# Reading a nanobody interface on an NlpC/P60 domain, one substitution at a time

Let me begin with the surface our binder covered. The target was an NlpC/P60 domain-containing protein from Alphaproteobacteria, and the sequence shown may be one domain of it. Many proteins of this family cut bacterial cell-wall peptidoglycan.

The contact patch had three parts. One was a helix near the start of the chain, with Leu4, Asp5, Val7, His8, Asn11 and Arg15 along it. The second was the end of another helix, Trp42 to Val46, running into a loop with Gly47, Glu48 and Glu49. The third was the tail, Pro144 to Gly148. It was a mixed surface: greasy spots, acidic side chains and exposed backbone.

Target sequence: MRALDDVHIANAARRWLGTPYRHQASCLGHGADCLGVIRGVWREVVGEEPQALPPYAPGWARGGDAGALGEAAARWLERETGPQDPPPPGRVLLFRLARQGPITHCGIMVEGGGFVHAYQNRAVTLSRFGRYWQARLAGVFRFPLTEG

The binder was a nanobody, a single antibody domain that usually binds through three loops, CDR1 to CDR3. Residues are numbered sequentially along each chain.

Starting binder sequence: QVQLVESGGGSVQAGGSLRLSCAASGKIFGIKIWGWFRQAPGKEREGVAALATKSDSTYYADSVKGRFTVSLDNAKNTVYLQMNSLKPEDTALYYCAARALLEGLKERKRSKLYWGQGTQVTVSA

The two are predicted to dock like this:
Amino acid sequence: MRALDDVHIANAARRWLGTPYRHQASCLGHGADCLGVIRGVWREVVGEEPQALPPYAPGWARGGDAGALGEAAARWLERETGPQDPPPPGRVLLFRLARQGPITHCGIMVEGGGFVHAYQNRAVTLSRFGRYWQARLAGVFRFPLTEG
Amino acid sequence: QVQLVESGGGSVQAGGSLRLSCAASGKIFGIKIWGWFRQAPGKEREGVAALATKSDSTYYADSVKGRFTVSLDNAKNTVYLQMNSLKPEDTALYYCAARALLEGLKERKRSKLYWGQGTQVTVSA
């Protein structure tokens, strides 16, 4: 059942590969930050972005507002609980880049054990979900899709 | 109500070709993604091919790449699966799936996942 939506989400995410980094942007092929990729996939798979999503505050991606990314995910995505090693394709991943730090980074799992993200002012890239990223994983979420 | 109806299944010898069709009927305002799935006896259902309609992006399982092609006639709400160079291990019940937009615009705007009943493909050695 979810397999089709998982393929859709992963395929949509892969289209963002190579998009240049731009803070607060979500424009395929022209600019995105880590949330910008999630927002773009949302628009393709779910629909219009929620109007209640706050504008990108400068500290959000840098951990100045420690709860903002996690709270947005909890509000608009569906949290998965239990073991996720590795999370299935199509899942949204939240990361703490510094140990005991705030949640400041995110990406989307795709097939083959990797995930798509815009990391540290670099273009959207595919990274393997290995020990480095697993140690920083702070949450796993699904897009909210209607049952069928 | 919305239905997906597969057709074009049957029996062929290894190396042969078949073309599956899946037509969606009912009041559909758009389909976001089409998928083809298959299930062999005693195995879990697996994805074979998919087509995202907005981007025209296609996806294929590694086992069928280069042999199968998914295509769309959007005006007829019909997706096709061209299966070439068929092997006995392609024998399965093949299902069409689609996530369709339904009437009920922005305040109740939803999509729904639909499945067909399946069409049998049998490939003899």

In the starting model, binder Arg99 in CDR3 formed a salt bridge with target Asp5, while binder Ile33 in CDR1 sat against Leu4 and His8. Every verdict on binding here came from a computed judgement of the modelled interface, and nothing was measured.

## p.Ala50Leu, p.Tyr59Phe and p.Arg99Leu

The first candidate combined three substitutions. In CDR2, Ala50 lightly grazed target Leu4 and Val7, and Tyr59 rested on Val7. In CDR3, Arg99 held Asp5 through its salt bridge and hydrogen-bonded to the backbone of Thr146.

The combination was predicted to be severely damaging, and the starting design stayed the current lead. The model could no longer place the binder with confidence, so there were no new contacts to read. Leucine has no charge to pair with Asp5, which probably contributed, but three changes came together and the blame cannot be divided.

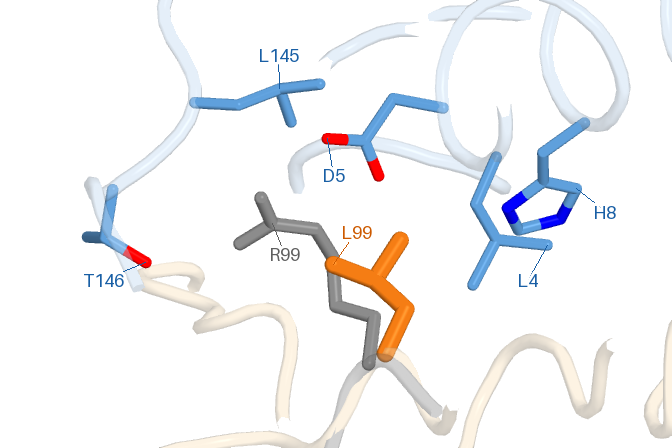
Close-up of p.Arg99Leu laid onto the earlier pose, with the old side chain in gray, the new one in orange and target residues, including Asp5 and Thr146, in blue. In every panel, a dashed line is a polar contact in that particular model; the description keeps to bonds found in a majority of the models.

## p.Trp34Leu, p.Tyr59Trp and p.Arg99Tyr

The next candidate also changed three residues of the starting design. Trp34, in CDR1, made only slight contact with target Leu4. Tyr59 and Arg99 had the roles just described.

This trio was expected to reduce affinity greatly, and the lead did not change. Again no trustworthy placement emerged. Tyrosine is neutral too, so the salt bridge to Asp5 could not have survived; how much the other two changes mattered is unknown.

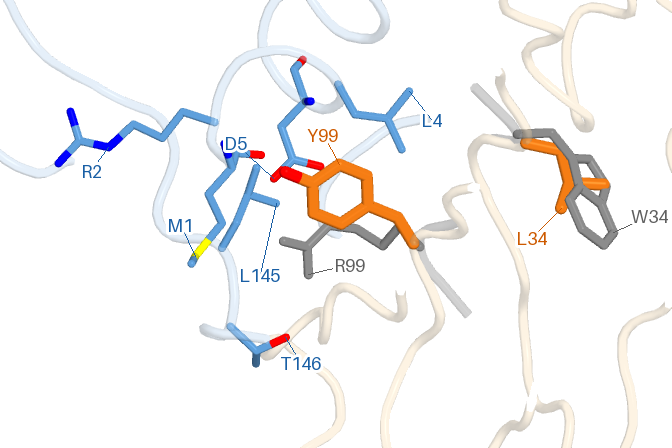
Close-up of p.Arg99Tyr and p.Trp34Leu laid onto the earlier pose, near target Leu4, Asp5 and Thr146.

## p.Ala50Val

Here Ala50 changed alone. It was the small CDR2 residue grazing target Leu4 and Val7, and valine is a modest step up in size.

The predicted effect was negative, and the current lead was kept. Oddly, Val50 made firmer contact with both Leu4 and Val7 than alanine had. More touching did not mean a better prediction; perhaps the added bulk cost some fit nearby, though the contacts don't show where.

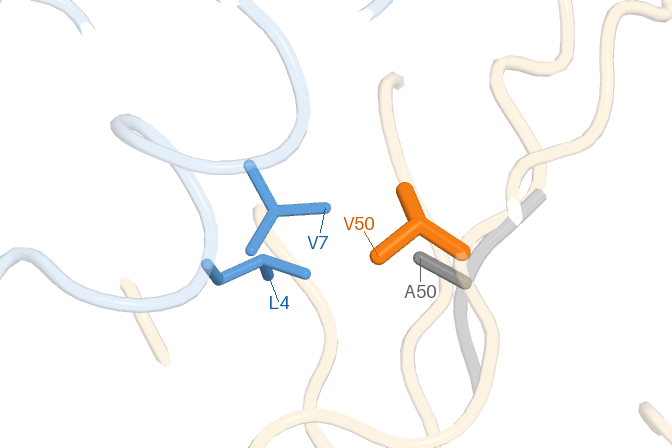
Close-up of p.Ala50Val beside target Leu4 and Val7.

## p.Arg99Asn

This candidate isolated position 99. Arg99 still had its salt bridge to Asp5 and its hydrogen bond to the Thr146 backbone, and asparagine is polar but shorter and uncharged.

On its own, the substitution was predicted to destabilize the complex badly, so Arg99 stayed. The confident pose was lost once more. The likely reason is the missing positive charge opposite Asp5, a lack that leucine, tyrosine and asparagine all share.

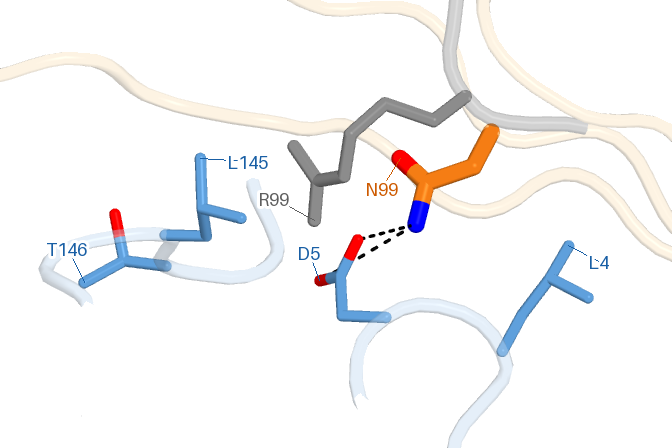
Close-up of p.Arg99Asn near target Leu4, Asp5, Leu145 and Thr146.

## p.Asp56Gly

Asp56 sat in CDR2 without any lasting contact to the target. Glycine removed its side chain and its negative charge.

The substitution was predicted to be tolerated, with essentially no change, and it was not carried forward. Gly56 touched nothing either. Elsewhere, Phe37 lost its contact with target Ala3, and Arg110 lost Thr146. A side chain that never met the target probably had little to give up.

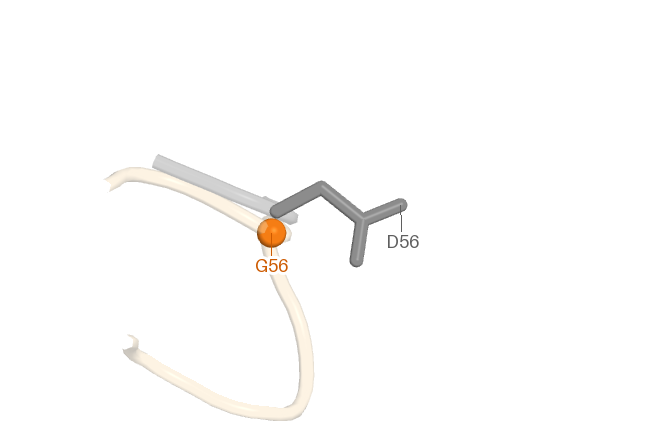
Close-up of p.Asp56Gly, where no target residue is near enough to be drawn.

## p.Lys112Arg

Lys112, late in CDR3, lay against target Gly148 in the tail. Arginine kept the positive charge on a larger side chain.

This candidate was expected to be a stronger binder, and it became the current lead, with Arg112 carried forward. The gain did not come from an obvious new grip, since Arg112 itself held no lasting contact. Instead the whole pose shifted. Lys32 traded its hydrogen bonds to the Val45 and Val46 backbone for one to the Arg43 backbone, and both Lys32 and Lys54 now lay against Glu44. Phe37 let go of Ala3. Why arginine favored this pose, the contacts don't say.

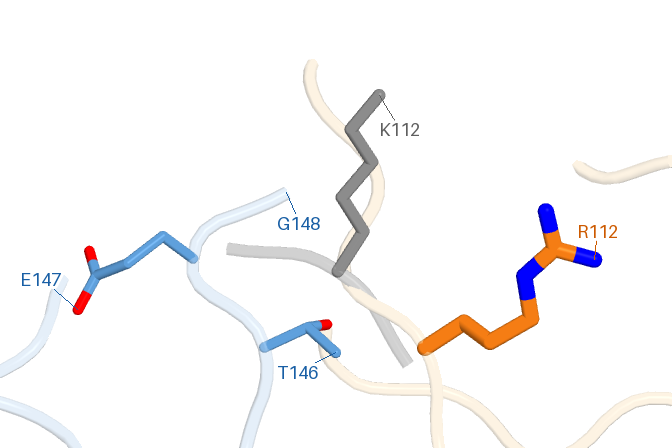
Close-up of p.Lys112Arg near target Thr146, Glu147 and Gly148.

## p.Ile33Leu

Ile33, in CDR1, nestled against target Leu4 and His8. Leucine has the same number of carbons, branched in a different place.

The predicted effect was positive, and Leu33 joined Arg112 in the new lead. Yet the contact list grew shorter: Leu33 kept His8 but no longer leaned on Leu4. The difference may lie in how the two shapes fit, but the contacts alone don't explain it.

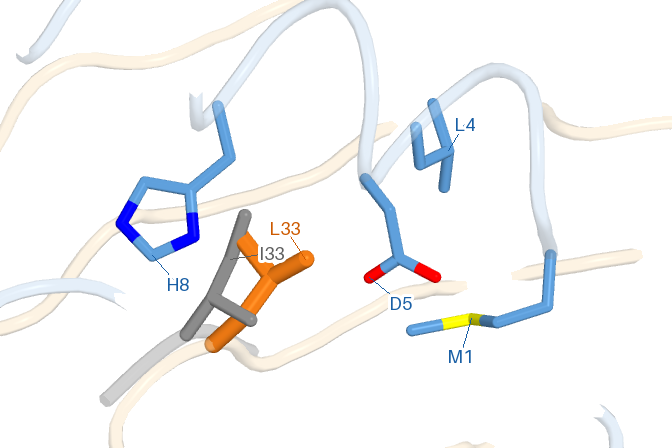
Close-up of p.Ile33Leu near target Met1, Leu4, Asp5 and His8.

## p.Leu33Ile, p.Lys54Ile and p.Leu101Ala

One substitution here put isoleucine back at position 33, in place of the leucine resting on His8. The second replaced Lys54, which lay along target Glu44. The third trimmed Leu101, a CDR3 residue set against Gly47.

Together they were expected to make a weaker binder, and the lead held. Ile33 regained Leu4, and Ile54 still covered Glu44, but Ala101 had no steady contact. Arg99 also lost Met1, and Arg110 lost Pro144. Alanine's shorter side chain may have left a gap at Gly47, though the three effects cannot be separated.

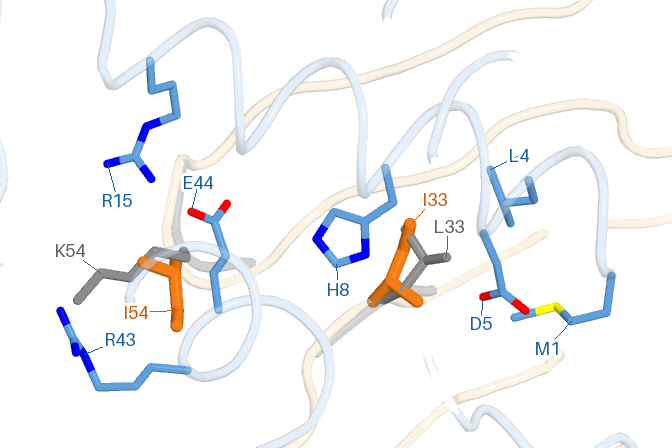
Close-up of p.Leu33Ile and p.Lys54Ile near target Leu4, His8 and Glu44.

## p.Leu113Val

Leu113, at the end of CDR3, touched three target residues in the current lead: Met1, Glu147 and Gly148. Valine is just one carbon shorter.

Small as it looks, the substitution was predicted to be strongly damaging, and Leu113 was retained. Val113 reached only Met1. Arg108 lost its backbone hydrogen bond and its packing with Glu48, and Arg99 lost Met1, while Ala52 and Tyr59 gained His8. The shorter side chain probably could not span both Met1 and the tail.

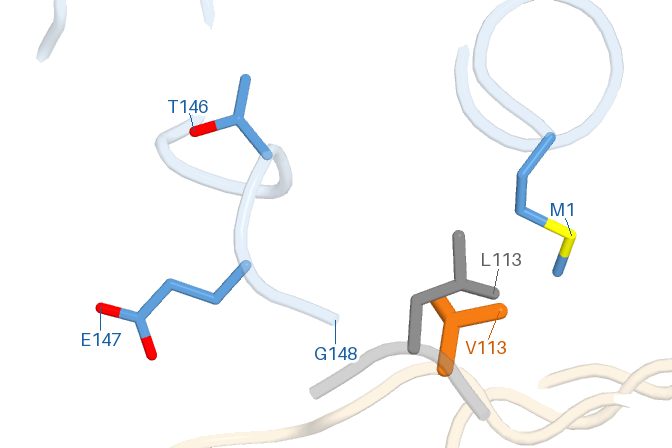
Close-up of p.Leu113Val near target Met1, Thr146, Glu147 and Gly148.

## p.Leu33Asp

Back to position 33, where the lead's leucine rested on His8. Aspartate is smaller and negatively charged.

It was expected to reduce affinity sharply, so Leu33 remained. No dependable pose survived. A charged group probably suits this spot poorly, because both side chains that had held it, isoleucine and leucine, were greasy.

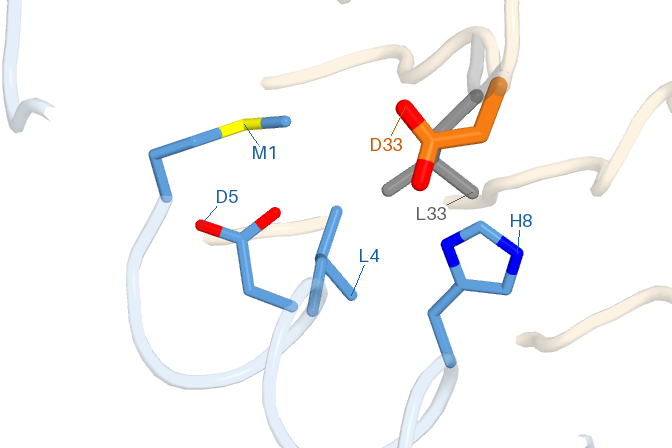
Close-up of p.Leu33Asp laid onto the earlier pose, near target Met1, Leu4, Asp5 and His8.

## p.Gly35Arg

Gly35, in CDR1, came just close enough to brush target Leu4. Arginine put a long, charged side chain where there had been none.

The candidate was predicted to destabilize the complex severely, and the lead stood. The binder could not be placed confidently. The likeliest cause is size: a residue this close to the target leaves little room for a large side chain.

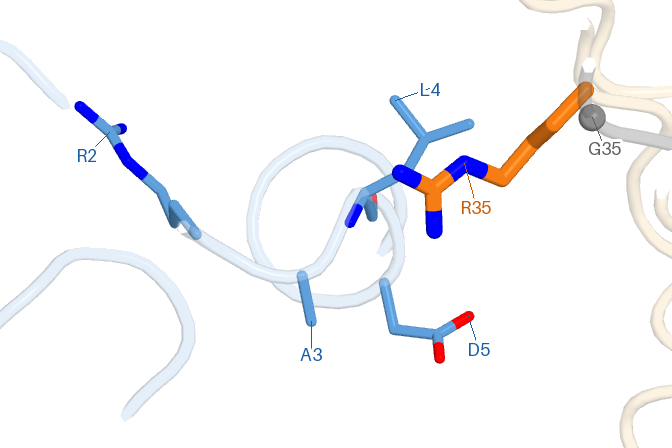
Close-up of p.Gly35Arg near target Arg2, Ala3, Leu4 and Asp5.

## p.Ser111Asp

In the current lead, the CDR3 residue Ser111 used its side chain to hydrogen-bond to the backbone of Val45 and Val46, and its own backbone paired with that of Val46. Aspartate is also able to hydrogen-bond, but it is larger and negatively charged.

A large negative effect was predicted, and Ser111 was kept. Asp111 turned to Thr146, bonding to its backbone and side chain. Meanwhile Lys32 lost Arg43 and Glu44, and Ser55 lost Arg15, though Ala52 and Tyr59 gained His8. The new bonds probably did not repay the loss of those to Val45 and Val46.

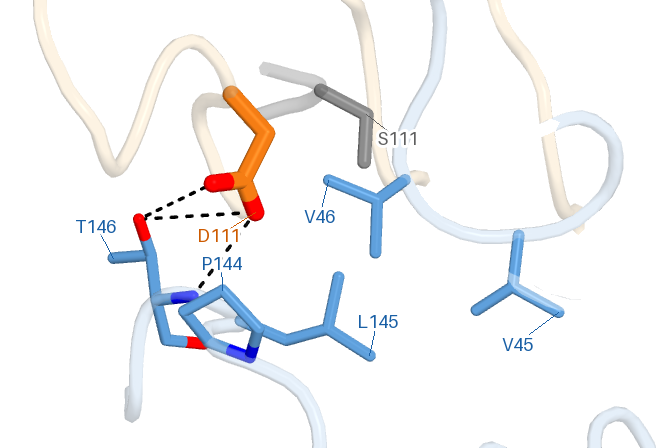
Close-up of p.Ser111Asp near target Val45, Val46, Pro144 and Thr146.

## p.Lys54Ile, p.Asp56Gly and p.Arg112Lys

This candidate again paired isoleucine at 54, where lysine lay on Glu44, with glycine at 56, where aspartate touched nothing steadily. It also returned position 112 to lysine; the lead's Arg112 only skimmed Thr146.

The set was predicted to be highly damaging, and none of it was adopted. Ile54 stayed on Glu44, and neither Gly56 nor Lys112 found a steady partner. Lys109 gained a salt bridge with Glu48, Ser55 a hydrogen bond to Glu44, and Ala52 a contact with His8. Lys32 left Glu44, however, and Arg108 lost Glu48. The contacts don't settle which substitution did the harm.

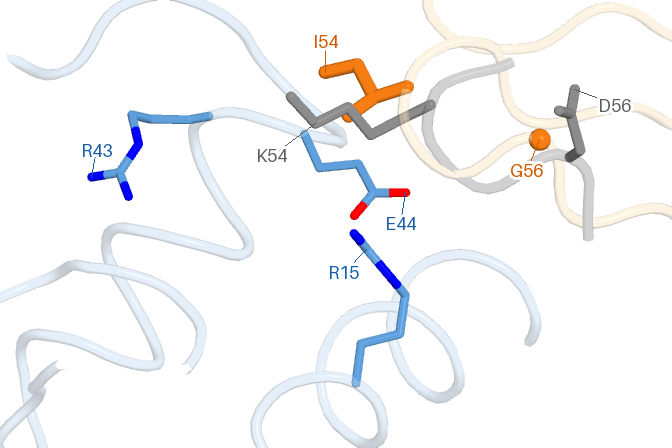
Close-up of p.Lys54Ile and p.Asp56Gly near target Arg15, Arg43 and Glu44.

## p.Lys54Ile, p.Ser57Ile and p.Tyr59Gln

All three substitutions fell in CDR2. Lys54 lay on Glu44, Ser57 had no steady contact, and Tyr59 rested on Leu4 and Val7.

Together they were predicted to be advantageous, and all three were carried into the new lead. Ile54 held its place on Glu44, and Ile57 reached Asn11. Gln59 kept Leu4 and Val7 while its side chain added a hydrogen bond to the Leu4 backbone. Ser111 gave up its bond to Val45. Glutamine's polar end probably helped at Leu4, but the credit belongs to the set.

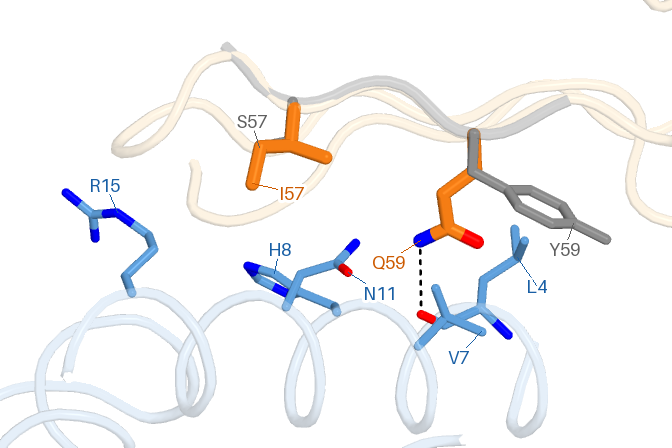
Close-up of p.Tyr59Gln and p.Ser57Ile near target Leu4, Val7, His8 and Asn11.

## p.Arg110Lys

Arg110, in CDR3, lay over target Val46 and Pro144. Lysine kept the charge on a slimmer side chain.

Affinity was expected to stay about the same, so the lead kept its arginine. Lys110 held Pro144 but let go of Val46. The shared positive charge and long chain may be why so little changed.

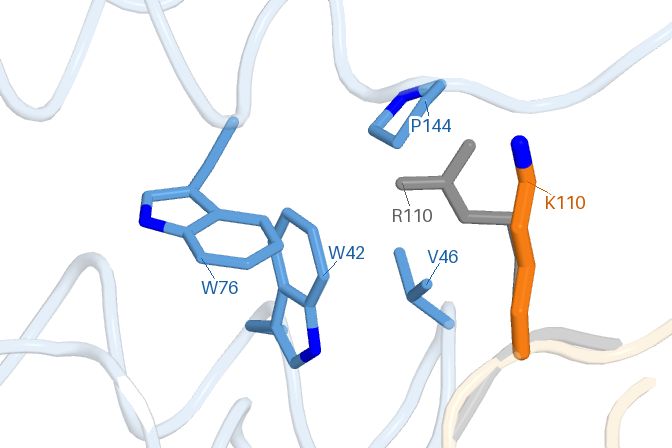
Close-up of p.Arg110Lys near target Trp42, Val46, Trp76 and Pro144.

## p.Lys32Arg, p.Arg110Lys and p.Arg112Gly

Lys32, in CDR1, hydrogen-bonded to the Arg43 backbone and lay on Glu44. Arg110 covered Val46 and Pro144, and Arg112 merely skimmed Thr146.

The trio was predicted to be tolerated, neither better nor worse, and the lead was unchanged. Arg32 bonded to the backbone of both Arg43 and Glu44 and still covered Glu44. Lys110 kept both its partners, Gly112 had none, and Leu113 lost Glu147. Keeping a positive charge at 32 and 110 may explain part of this, although opposing effects could also have cancelled.

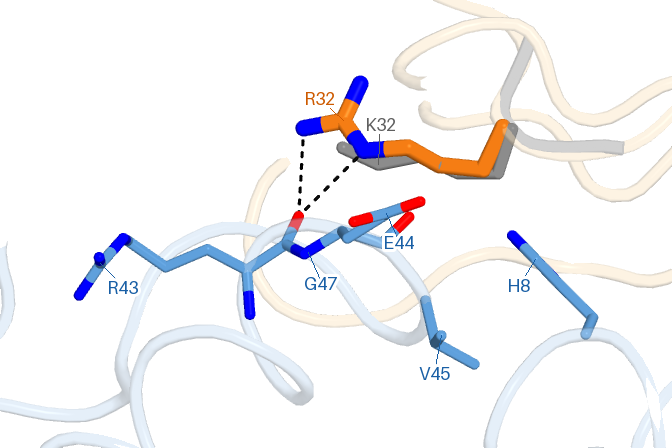
Close-up of p.Lys32Arg near target Arg43, Glu44, Val45 and Gly47.

## The overall best design

The best design was therefore the lead carrying p.Ile33Leu, p.Lys54Ile, p.Ser57Ile, p.Tyr59Gln and p.Lys112Arg. It was predicted to bind far more strongly than the starting design, through a confidently modelled interface.

Final binder sequence: QVQLVESGGGSVQAGGSLRLSCAASGKIFGIKLWGWFRQAPGKEREGVAALATISDITQYADSVKGRFTVSLDNAKNTVYLQMNSLKPEDTALYYCAARALLEGLKERKRSRLYWGQGTQVTVSA

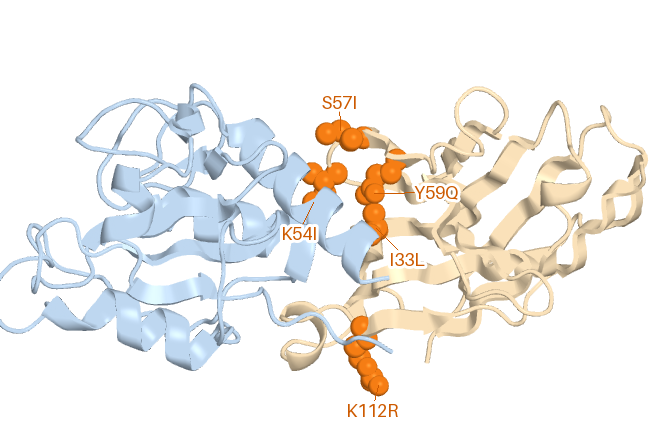
The whole final complex, with the target in pale blue, the binder in pale orange and the side chains that differ from the start as orange spheres.

## What this target wants from a binder

The predictions favored, above all, a positive charge at binder position 99, facing Asp5 and within reach of the Thr146 backbone. Asparagine alone was badly damaging there, and the sets containing leucine or tyrosine fared no better.

Around that anchor, they favored greasy side chains of the right shape. Position 33, against His8, preferred leucine to isoleucine and rejected aspartate. Position 113 needed leucine's full length to reach from Met1 to the tail. Position 101 probably wants leucine against Gly47, though alanine was tried only in a group.

Small residues mattered too. Ala50 and Gly35 sit close to Leu4, and bulk was penalized at both. Ser111 suits the exposed backbone at Val46, where aspartate was a poor replacement.

In CDR2, isoleucine at 54 and 57 with glutamine at 59 worked as a set, but Ile54 also appeared in two losing groups, so it is no guarantee by itself. Positions 32 and 110 accepted either lysine or arginine. Arg112 helped when it arrived, yet glycine was later tolerated there alongside other changes, so its value remains uncertain.

What to avoid, then, is losing the charge at 99, placing a negative charge at 33 or 111, and adding bulk where the binder already sits close to the first helix. And count contacts with caution: Val50 gained some and was predicted to be worse, while Leu33 lost one and was predicted to be better.